The target was the bacterial sulfurtransferase complex subunit TusD.

Target sequence: MRLTILVQCPPQAYSDSLNALNFSAAALKRGHSIDKVFFYGDGVYTAGAQTAAAQDDKSVSELWQNFIEENSIDALVCISSATQRGIIDDERFSRTNTNNMTCLPCYRIAGLGELIDAYQQGHRLIQFH

Starting binder: MKYKEIDAKEAPEIPNYVIPVSPYPFTEEDIKEIYKIKKEAGIKKEIVVIFYENGKPKYVILN

Structure prediction before any mutation:
């Protein structure tokens, strides 16, 4: 199967976010492909650099970062959800004051058009709340 | 394999603004494979699978 994974649960919902990560890892292990992982709603906090740095032990955000980097996952962050939460992807969008949080470099900010493209390409969409 | 087909209004906590459906319906074989992935991942929580059949959304709960 060609899968697109949708993650709405925040990294602070450890069990739910771990379920999404473990599902994604198990899917790859079983020989499926993951074309995109799309974070939206509170899920966008997974991509925040400050969230990843806040803990002594590996956080769910660190586990996601490692998974994305090790498997070259196309990890997307919803632009509207990120904007509402002050998460930006680079200096092009950080012209504002210092109140914004930087998105980790393994993520890219994108709109719903990426989901529509996956839908039109016949990808199987799996959502985690 | 255990699953239950439900109407959209019976599906818990599915946001109306999300369009998480494939234009190609999940086959029974696809649903069985998702269930195997769920079990291998150790997921105890229910997963809701959404697909279109004849232009109508269908919801399947995997537990």
């Amino acid at each position: 199967m060609r899968l697109t994974i949708l993650v709405q649960c925040p990294p602070q919902a450890y069990s739910d976010s771990l379920n999404a990560l473990n599902f994604s890892a198990a899917a790859l292990k079983r020989g499926h492909s993951i074309d995109k992982v799309f974070f939206y709603g509170d899920g966008v906090y997974t991509a925040g650099a400050q969230t990843a740095a806040a803990q002594d032990d590996k956080s769910v955000s660190e586990l996601w970062q490692n998974f994305i980097e090790e498997n070259s996952i196309d990890a997307l962050v919803c632009i509207s959800s990120a904007t509402q939460r002050g998460i930006i992807d680079d200096e092009r969008f950080s012209r504002t004051n210092t109140n914004n949080m930087t998105c980790l470099p393994c993520y890219r900010i994108a709109g719903l058009g990426e989901l529509i493209d996956a839908y039109q390409q016949g990808h199987r969409l799996i959502q985690f709340h | 394999m255990k699953y239950k087909e439900i109407d959209a209004k019976e599906a818990p906590e599915i946001p109306n603004y999300v369009i998480p459906v494939s234009p190609y319906p999940f086959t029974e074989e696809d649903i069985k494979e998702i269930y195997k992935i769920k079990k291998e991942a150790g997921i105890k929580k229910e997963i809701v699978v959404i697909f279109y059949e004849n232009g109508k959304p269908k919801y399947v709960i995997l537990n």

No binding was measured for this notebook: every structure, contact and outcome below was computed.

Trial 1 combined four substitutions in the binder: proline 20 to phenylalanine, valine 21 to leucine, isoleucine 31 to leucine and isoleucine 37 to leucine. The variant came out far ahead in the prediction, and all four were carried forward. Pro20, on the second strand, had made only slight contact with the target's Leu125, whereas Phe20 packed against the target's Leu3, Arg124 and Ile126. Leu21 kept its contact with the target's Tyr119 and added Leu125, both by packing and by a backbone-to-backbone hydrogen bond. On the second helix, Leu37 held the same target neighbors as Ile37 had, and residue 31 had no steady target contact either way. The larger hydrophobic surface at 20 and 21 probably helped, but the binder also shifted on the target and the four effects were not separated.

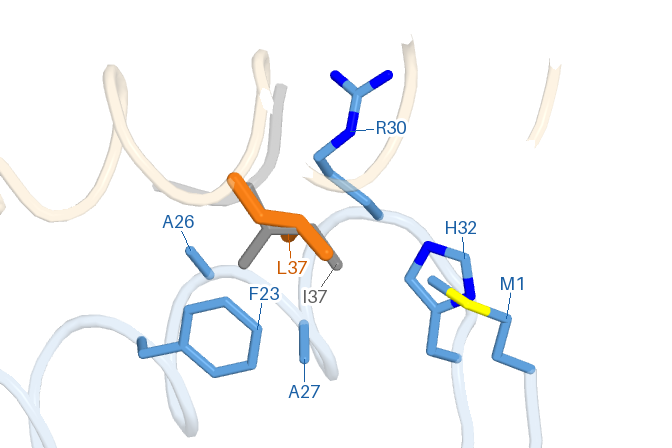
Isoleucine 37 to leucine, with the old side chain in gray, the new one in orange and the target's Met1, Phe23, Ala26, Ala27, Arg30 and His32 in blue. Dashes in these pictures mark polar contacts in a single prediction; the text counts only contacts that most of the models share.

Trial 2 tested isoleucine 14 to valine, valine 18 to lysine, glutamate 40 to aspartate and glycine 42 to lysine. Computed binding went down, and the running best stood. Val18, on the second strand, had packed on the target's Ile126 and Phe128; Lys18 kept Phe128, lost Ile126 and formed a salt bridge with the target's Asp16. Asp40 still paired with the target's Arg30, but residue 14 lost its backbone hydrogen bond to the target's His129, and Lys42 found no steady partner. The pose moved, and Phe20 lost its packing on the target's Leu3 and Arg124. A charged side chain was probably a poorer match than valine for the hydrophobic Ile126, even with a new salt bridge.

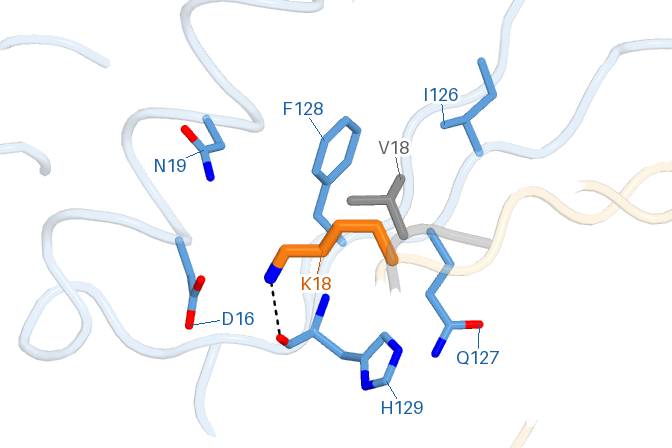
Valine 18 to lysine, drawn with the target's Asp16, Asn19, Ile126, Gln127, Phe128 and His129.

Trial 3 brought together serine 22 to aspartate, leucine 37 to isoleucine and alanine 41 to asparagine. The variant came out far behind in the prediction, so none was kept. Ser22 had packed on and hydrogen-bonded to the target's Arg124; Asp22 had no steady contact there, despite its opposite charge. On the second helix, Ile37 lost the target's Ala26 and His32, while Asn41 made only loose contact where Ala41 had packed on the target's Asn22 and Phe23. The polar asparagine probably suited Phe23 less well than alanine, though the whole pose differed and the shares could not be divided.

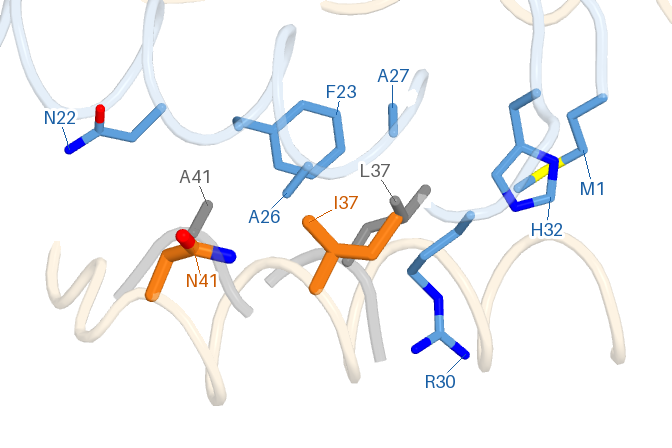
Leucine 37 to isoleucine and alanine 41 to asparagine, near the target's Met1, Asn22, Phe23, Ala26, Ala27, Arg30 and His32.

Trial 4 held leucine 21 to valine, serine 22 to phenylalanine and proline 25 to glutamate. Computed binding fell, and the substitutions were dropped. The two strand positions exchanged partners: Val21 now packed on the target's Arg124, and Phe22 took over the target's Tyr119 and Leu125. The backbone hydrogen bonds of residues 21 and 25 to the target disappeared, as did that of Ile19, and Val18 lost its hydrophobic contacts. New contacts from Asn16 and Tyr17 did not make up the difference. The bulk of Phe22 may have disturbed how the strand lay on the target, but the trial did not isolate it.

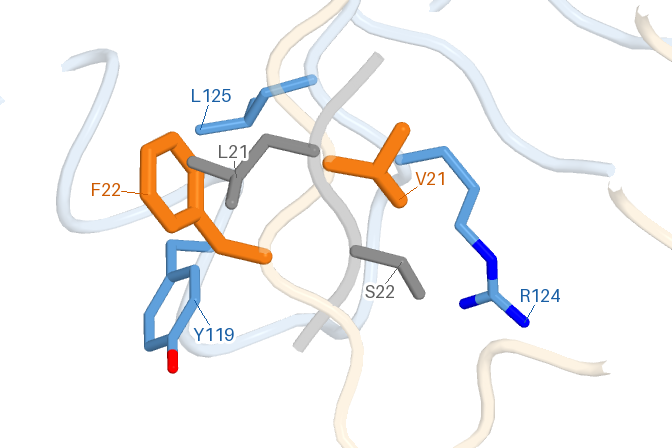
Leucine 21 to valine and serine 22 to phenylalanine, with the target's Tyr119, Arg124 and Leu125.

Trial 5 changed tyrosine 17 to phenylalanine, serine 22 to glutamate, glutamate 33 to serine and glutamate 40 to asparagine. It finished far behind in the prediction, leaving the running best unchanged. Before the change, Glu33 on the second helix had formed a salt bridge with the target's Arg30 and a hydrogen bond to the target's His32, while Glu40 had packed on Arg30. The variant had no dependable predicted placement, so its new contacts could not be read. Removing two negative charges near Arg30 may have contributed, but the other two substitutions could have mattered as much.

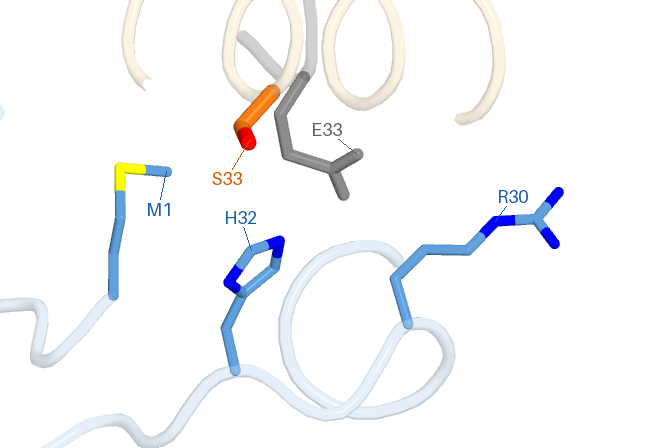
Glutamate 33 to serine, beside the target's Met1, Arg30 and His32.

Trial 6 paired leucine 21 to lysine with tyrosine 24 to phenylalanine and glutamate 33 to phenylalanine. Computed binding was essentially level, and the running best was retained without these substitutions. Lys21 lost the packing on the target's Tyr119 and Leu125 but kept the backbone pairing with Leu125. Phe24, in the loop after the strand, held the same target neighbors as Tyr24. Phe33 gave up the polar contacts with the target's Arg30 and His32 and packed on Met1 and His32 instead. Ser22 and Pro25 also lost contact with the target's Arg124. Hydrophobic packing by Phe33 may have offset part of these losses.

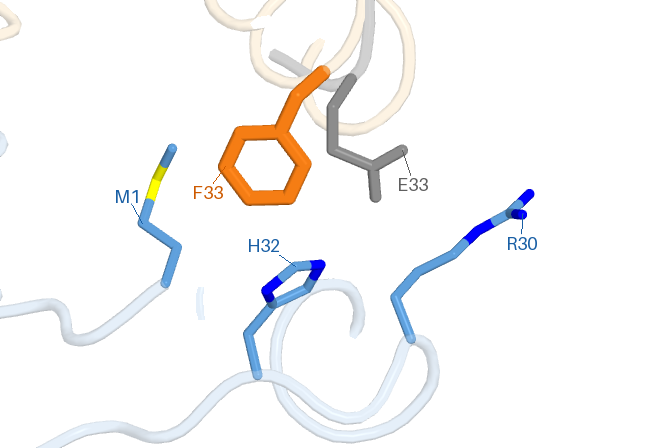
Glutamate 33 to phenylalanine, with the target's Met1, Arg30 and His32.

Trial 7 introduced proline 23 to alanine, leucine 37 to valine, alanine 41 to leucine and tyrosine 52 to methionine. The prediction put it far behind, and nothing was carried forward. Val37 kept the target's Phe23 and Arg30 but lost Ala26, Ala27 and His32. Leu41 retained its old neighbors and added Ala26, while Ala23 lost the target's Gly122. Position 52 hardly changed. The shorter valine probably filled the space beside the target's helix less well than leucine, although Val37 was not tested alone.

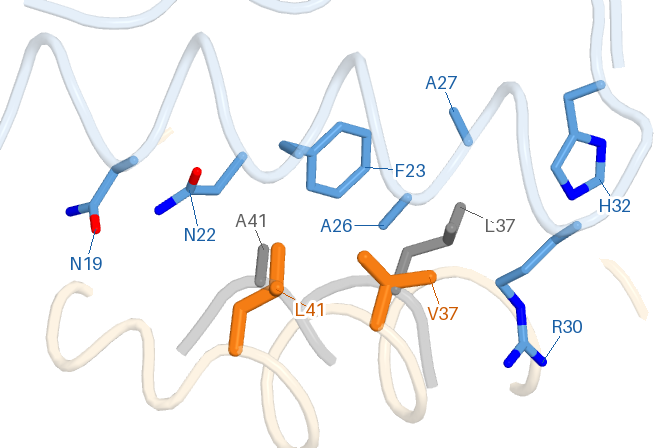
Leucine 37 to valine and alanine 41 to leucine, around the target's Asn19, Asn22, Phe23, Ala26, Ala27, Arg30 and His32.

Trial 8 comprised leucine 37 to arginine, glutamate 40 to methionine and isoleucine 43 to leucine. Computed binding dropped sharply, and the running best remained. Leu37 had packed among the target's Phe23, Ala26, Ala27, Arg30 and His32, and Ile43, in the loop after the helix, had touched Asn19, Phe23 and Phe128. The prediction did not settle on a reliable pose for the variant. An arginine at 37 would have brought positive charge close to the target's Arg30, a likely source of repulsion, but the effects of the three were not separated.

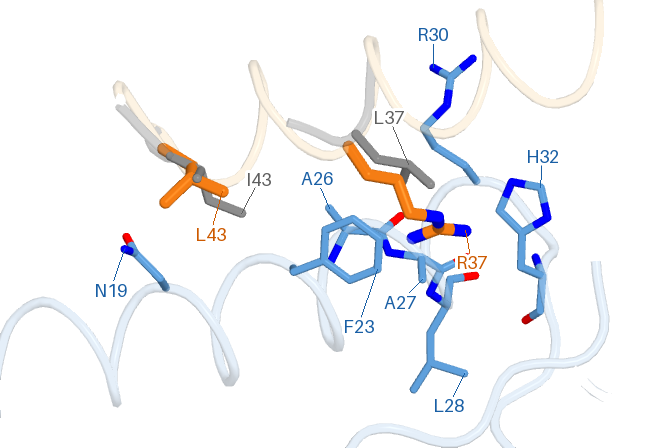
Leucine 37 to arginine and isoleucine 43 to leucine, the variant laid onto the earlier design's pose, with the target's Asn19, Phe23, Ala26, Ala27, Leu28, Arg30 and His32.

Trial 9 made four substitutions: isoleucine 14 to glutamine, isoleucine 19 to lysine, tyrosine 24 to leucine and isoleucine 43 to histidine. The variant came out far behind in the prediction and was set aside. Lys19 kept both the backbone pairing with the target's Gln127 and the packing on His129. Leu24 lost its side-chain packing but gained a backbone hydrogen bond to the target's Arg124. His43 kept only Asn19, losing the target's Phe23 and Phe128. The polar histidine was probably a weaker partner for those aromatic rings than isoleucine, but the pose shifted and three other substitutions came with it.

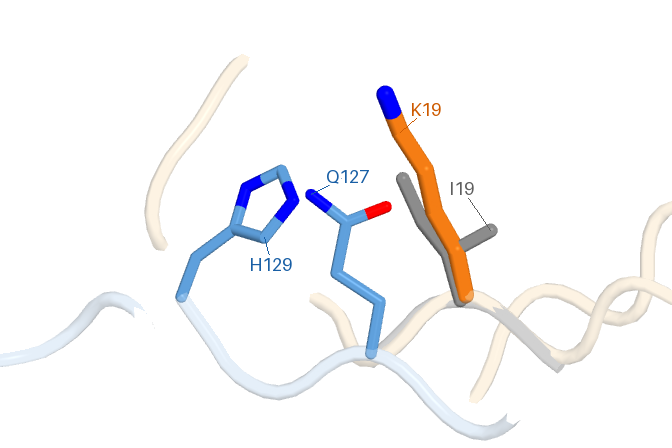
Isoleucine 19 to lysine, with the target's Gln127 and His129.

Trial 10 joined phenylalanine 20 to leucine, serine 22 to aspartate, glutamate 33 to tryptophan and alanine 41 to isoleucine. Computed binding went down by a large margin, and all four were discarded. Phe20 had packed on the target's Leu3, Arg124 and Ile126, Ser22 on Arg124, and Ala41 on Asn22 and Phe23, while Glu33 had paired with Arg30. No replacement contact could be trusted, because the variant's pose was uncertain. The contacts therefore did not show which substitution did the damage.

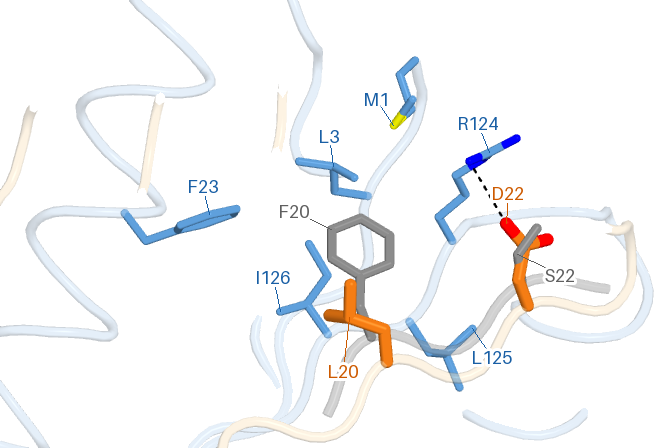
Phenylalanine 20 to leucine and serine 22 to aspartate, near the target's Met1, Leu3, Phe23, Arg124, Leu125 and Ile126.

Trial 11 tried phenylalanine 26 to valine, glutamate 46 to proline and tyrosine 52 to lysine. It came out ahead in the prediction, and all three joined the running best. Val26, in the loop before the second helix, only grazed the target's Arg124, where Phe26 had packed. Residue 46 had no steady target contact before or after, and Lys52 lost Tyr52's faint touch on Tyr119. Elsewhere, Pro23 picked up the target's His123 and Arg124, and Ile19 packed on Gln127. Those added contacts may have helped, but the direct changes did not explain the gain.

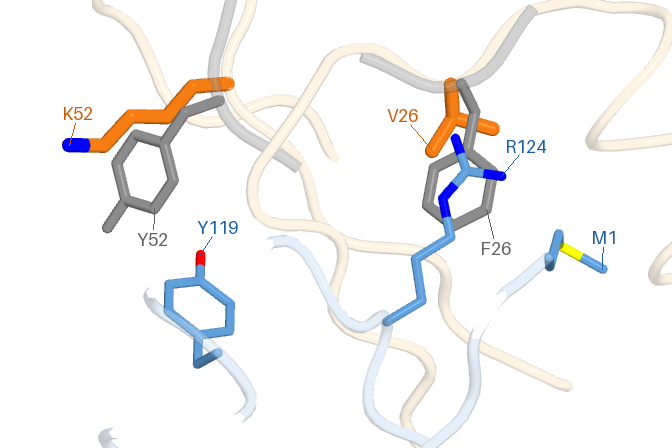
Phenylalanine 26 to valine and tyrosine 52 to lysine, with the target's Met1, Tyr119 and Arg124.

Trial 12 placed tyrosine 24 to histidine alongside glutamate 33 to tyrosine, glutamate 40 to threonine and glycine 42 to phenylalanine. The outcome was behind the running best in the prediction, which therefore kept its old residues. His24 packed on the target's Gly122 but lost Tyr24's contacts with Arg124. Tyr33 still packed on the target's His32, without the salt bridge to Arg30 or the hydrogen bond to His32. Thr40 kept Ala26 and lost Arg30, and Phe42 made no more contact than Gly42 had. Less negative charge around Arg30 was a plausible part of the decline.

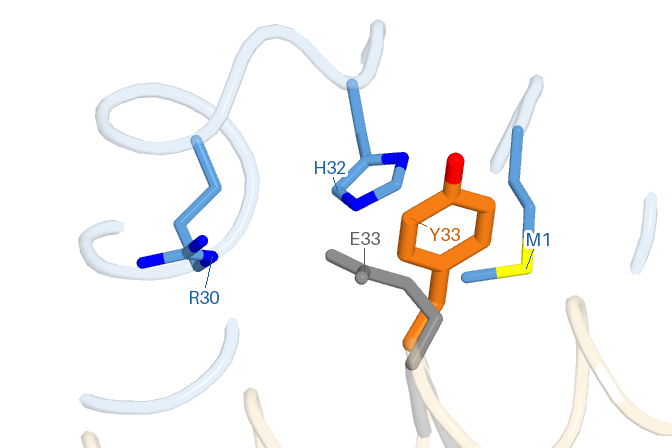
Glutamate 33 to tyrosine, beside the target's Met1, Arg30 and His32.

Trial 13 carried leucine 21 to isoleucine, leucine 37 to tyrosine and glutamate 40 to arginine. Computed binding went far down, and the running best was unchanged. Leu21 had packed on the target's Tyr119 and Leu125, Leu37 had covered the target's helix from Phe23 to Arg30, and Glu40 had packed on Ala26 and Arg30. The variant's placement was too uncertain to read new contacts. Arg40 would have set like charge near the target's Arg30, which may have weighed against it, but the larger Tyr37 arrived at the same time.

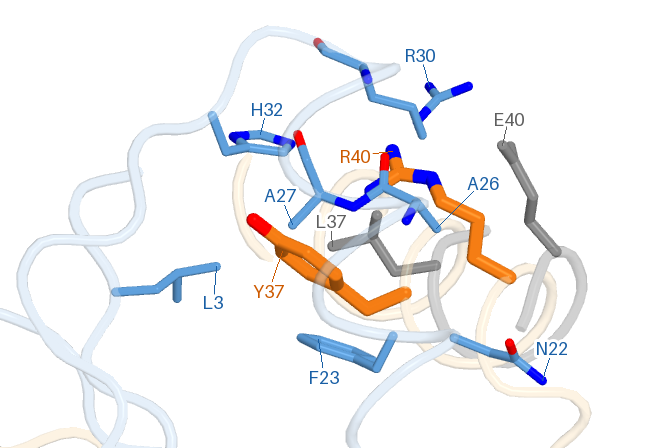
Leucine 37 to tyrosine and glutamate 40 to arginine, the variant laid onto the earlier design's pose, with the target's Leu3, Asn22, Phe23, Ala26, Ala27, Arg30 and His32.

Trial 14 consisted of valine 18 to threonine, proline 23 to glutamine and valine 26 to aspartate. The variant fell far behind in the prediction, and none was adopted. Thr18 kept the target's Ile126 but lost Phe128. Gln23 only brushed Tyr119 and Gln120, where Pro23 had packed on four target residues. Asp26 did form a salt bridge with the target's Arg124, yet Tyr24 lost its hydrogen bond to that same arginine. The new charge pair probably did not repay the packing lost at 18 and 23.

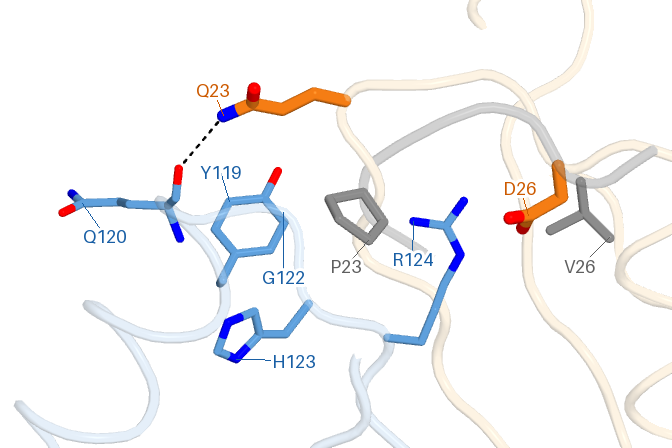
Proline 23 to glutamine and valine 26 to aspartate, with the target's Tyr119, Gln120, Gly122, His123 and Arg124.

Trial 15 set serine 22 to asparagine, lysine 36 to valine and isoleucine 43 to asparagine. Computed binding declined, and the running best was kept as it was. Asn22 preserved the contacts with the target's Arg124 and added a backbone hydrogen bond to Tyr119. Val36 still packed on the target's Arg30, now without a like charge close by. Asn43 gained a hydrogen bond to the target's Asn19 but lost Phe23 and Phe128. Trading hydrophobic contact for polar contact at 43 was the likeliest cost visible, though contacts from Tyr17, Ile19 and Tyr24 were lost as well.

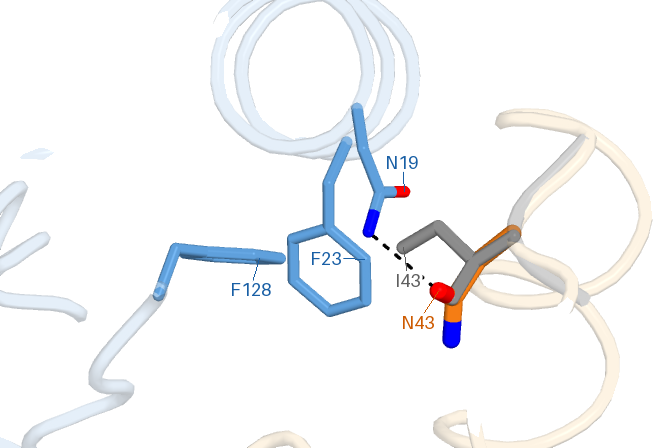
Isoleucine 43 to asparagine, near the target's Asn19, Phe23 and Phe128.

Trial 16 put valine 18 to leucine together with glutamate 33 to tyrosine and isoleucine 43 to phenylalanine. The result was far behind in the prediction, and the three were rejected. Val18 had packed on the target's Ile126 and Phe128, Ile43 on Asn19, Phe23 and Phe128, and Glu33 had paired with Arg30. With no reliable pose for the variant, its new contacts were unknown. Larger side chains at both 18 and 43 may have crowded the area around Phe128, but that remained a guess.

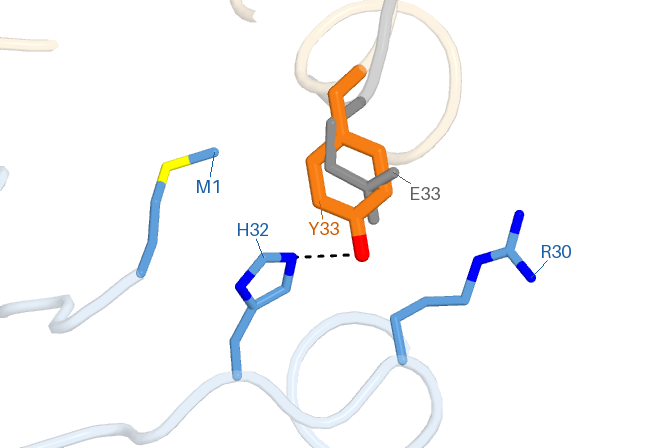
Glutamate 33 to tyrosine, with the target's Met1, Arg30 and His32.

Trial 17 applied tyrosine 3 to isoleucine, proline 12 to serine and tyrosine 24 to threonine. The variant came out ahead in the prediction, and all three were carried forward. Residues 3 and 12 had no steady target contact before or after. Thr24 only skimmed the target's Arg124, where Tyr24 had packed and hydrogen-bonded. Tyr17, Leu21 and Asp30 each lost a contact as well. The contacts did not explain the improvement.

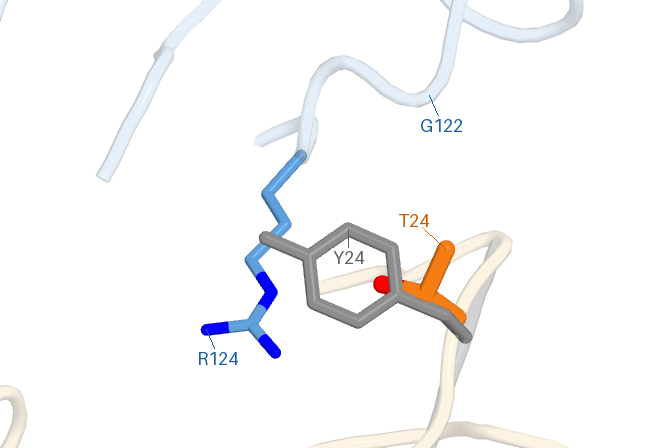
Tyrosine 24 to threonine, with the target's Gly122 and Arg124.

The overall best was the design from trial 17, well ahead of the starting binder in computed binding.

Final design: MKIKEIDAKEASEIPNYVIFLSPTPVTEEDLKEIYKLKKEAGIKKPIVVIFKENGKPKYVILN

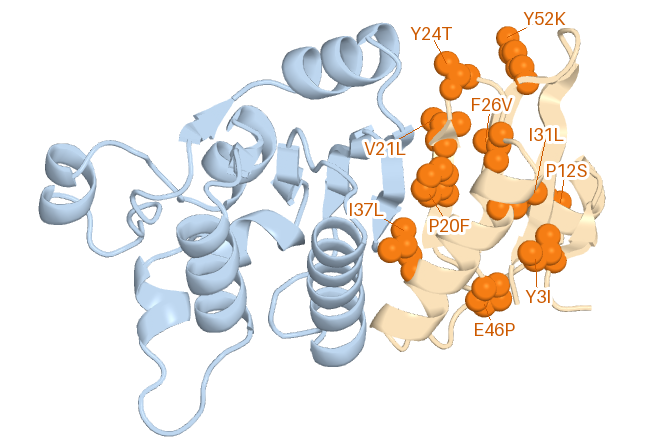
The whole final complex, with the target in pale blue, the binder in pale orange and the side chains that differ from the start as orange spheres.

Taken together, the predictions favored a binder that met TusD with a hydrophobic strand and a helix carrying both hydrophobic and negative side chains. On the strand, Val18, Phe20 and Leu21 faced the target's Ile126, Phe128, Leu3 and Tyr119, while backbone hydrogen bonds from Ile19 and Leu21 reached Gln127 and Leu125. No replacement at 18, 20 or 21 improved the prediction, although Lys21 came in a variant that held level. Small, polar Ser22 suited Arg124 better than the acidic or bulky alternatives tried, and Pro23 was worth keeping.

On the helix, leucine was the favored residue at 37, against the target's Phe23, Ala26, Ala27, Arg30 and His32; isoleucine, valine, arginine and tyrosine all appeared in variants that fell far behind. Small Ala41 fitted beside Asn22 and Phe23, and Ile43 beside Phe23 and Phe128. Glutamate was favored at 40, near Arg30. It also paired well at 33, though phenylalanine there came in a variant that held level. Positions 24 and 26 tolerated smaller side chains, threonine and valine. The predictions advised against polar replacements at 43, added positive charge near Arg30, and counting on a new salt bridge to repay lost packing. Most of these substitutions were tested in company, so each lesson is a lead rather than an isolated effect.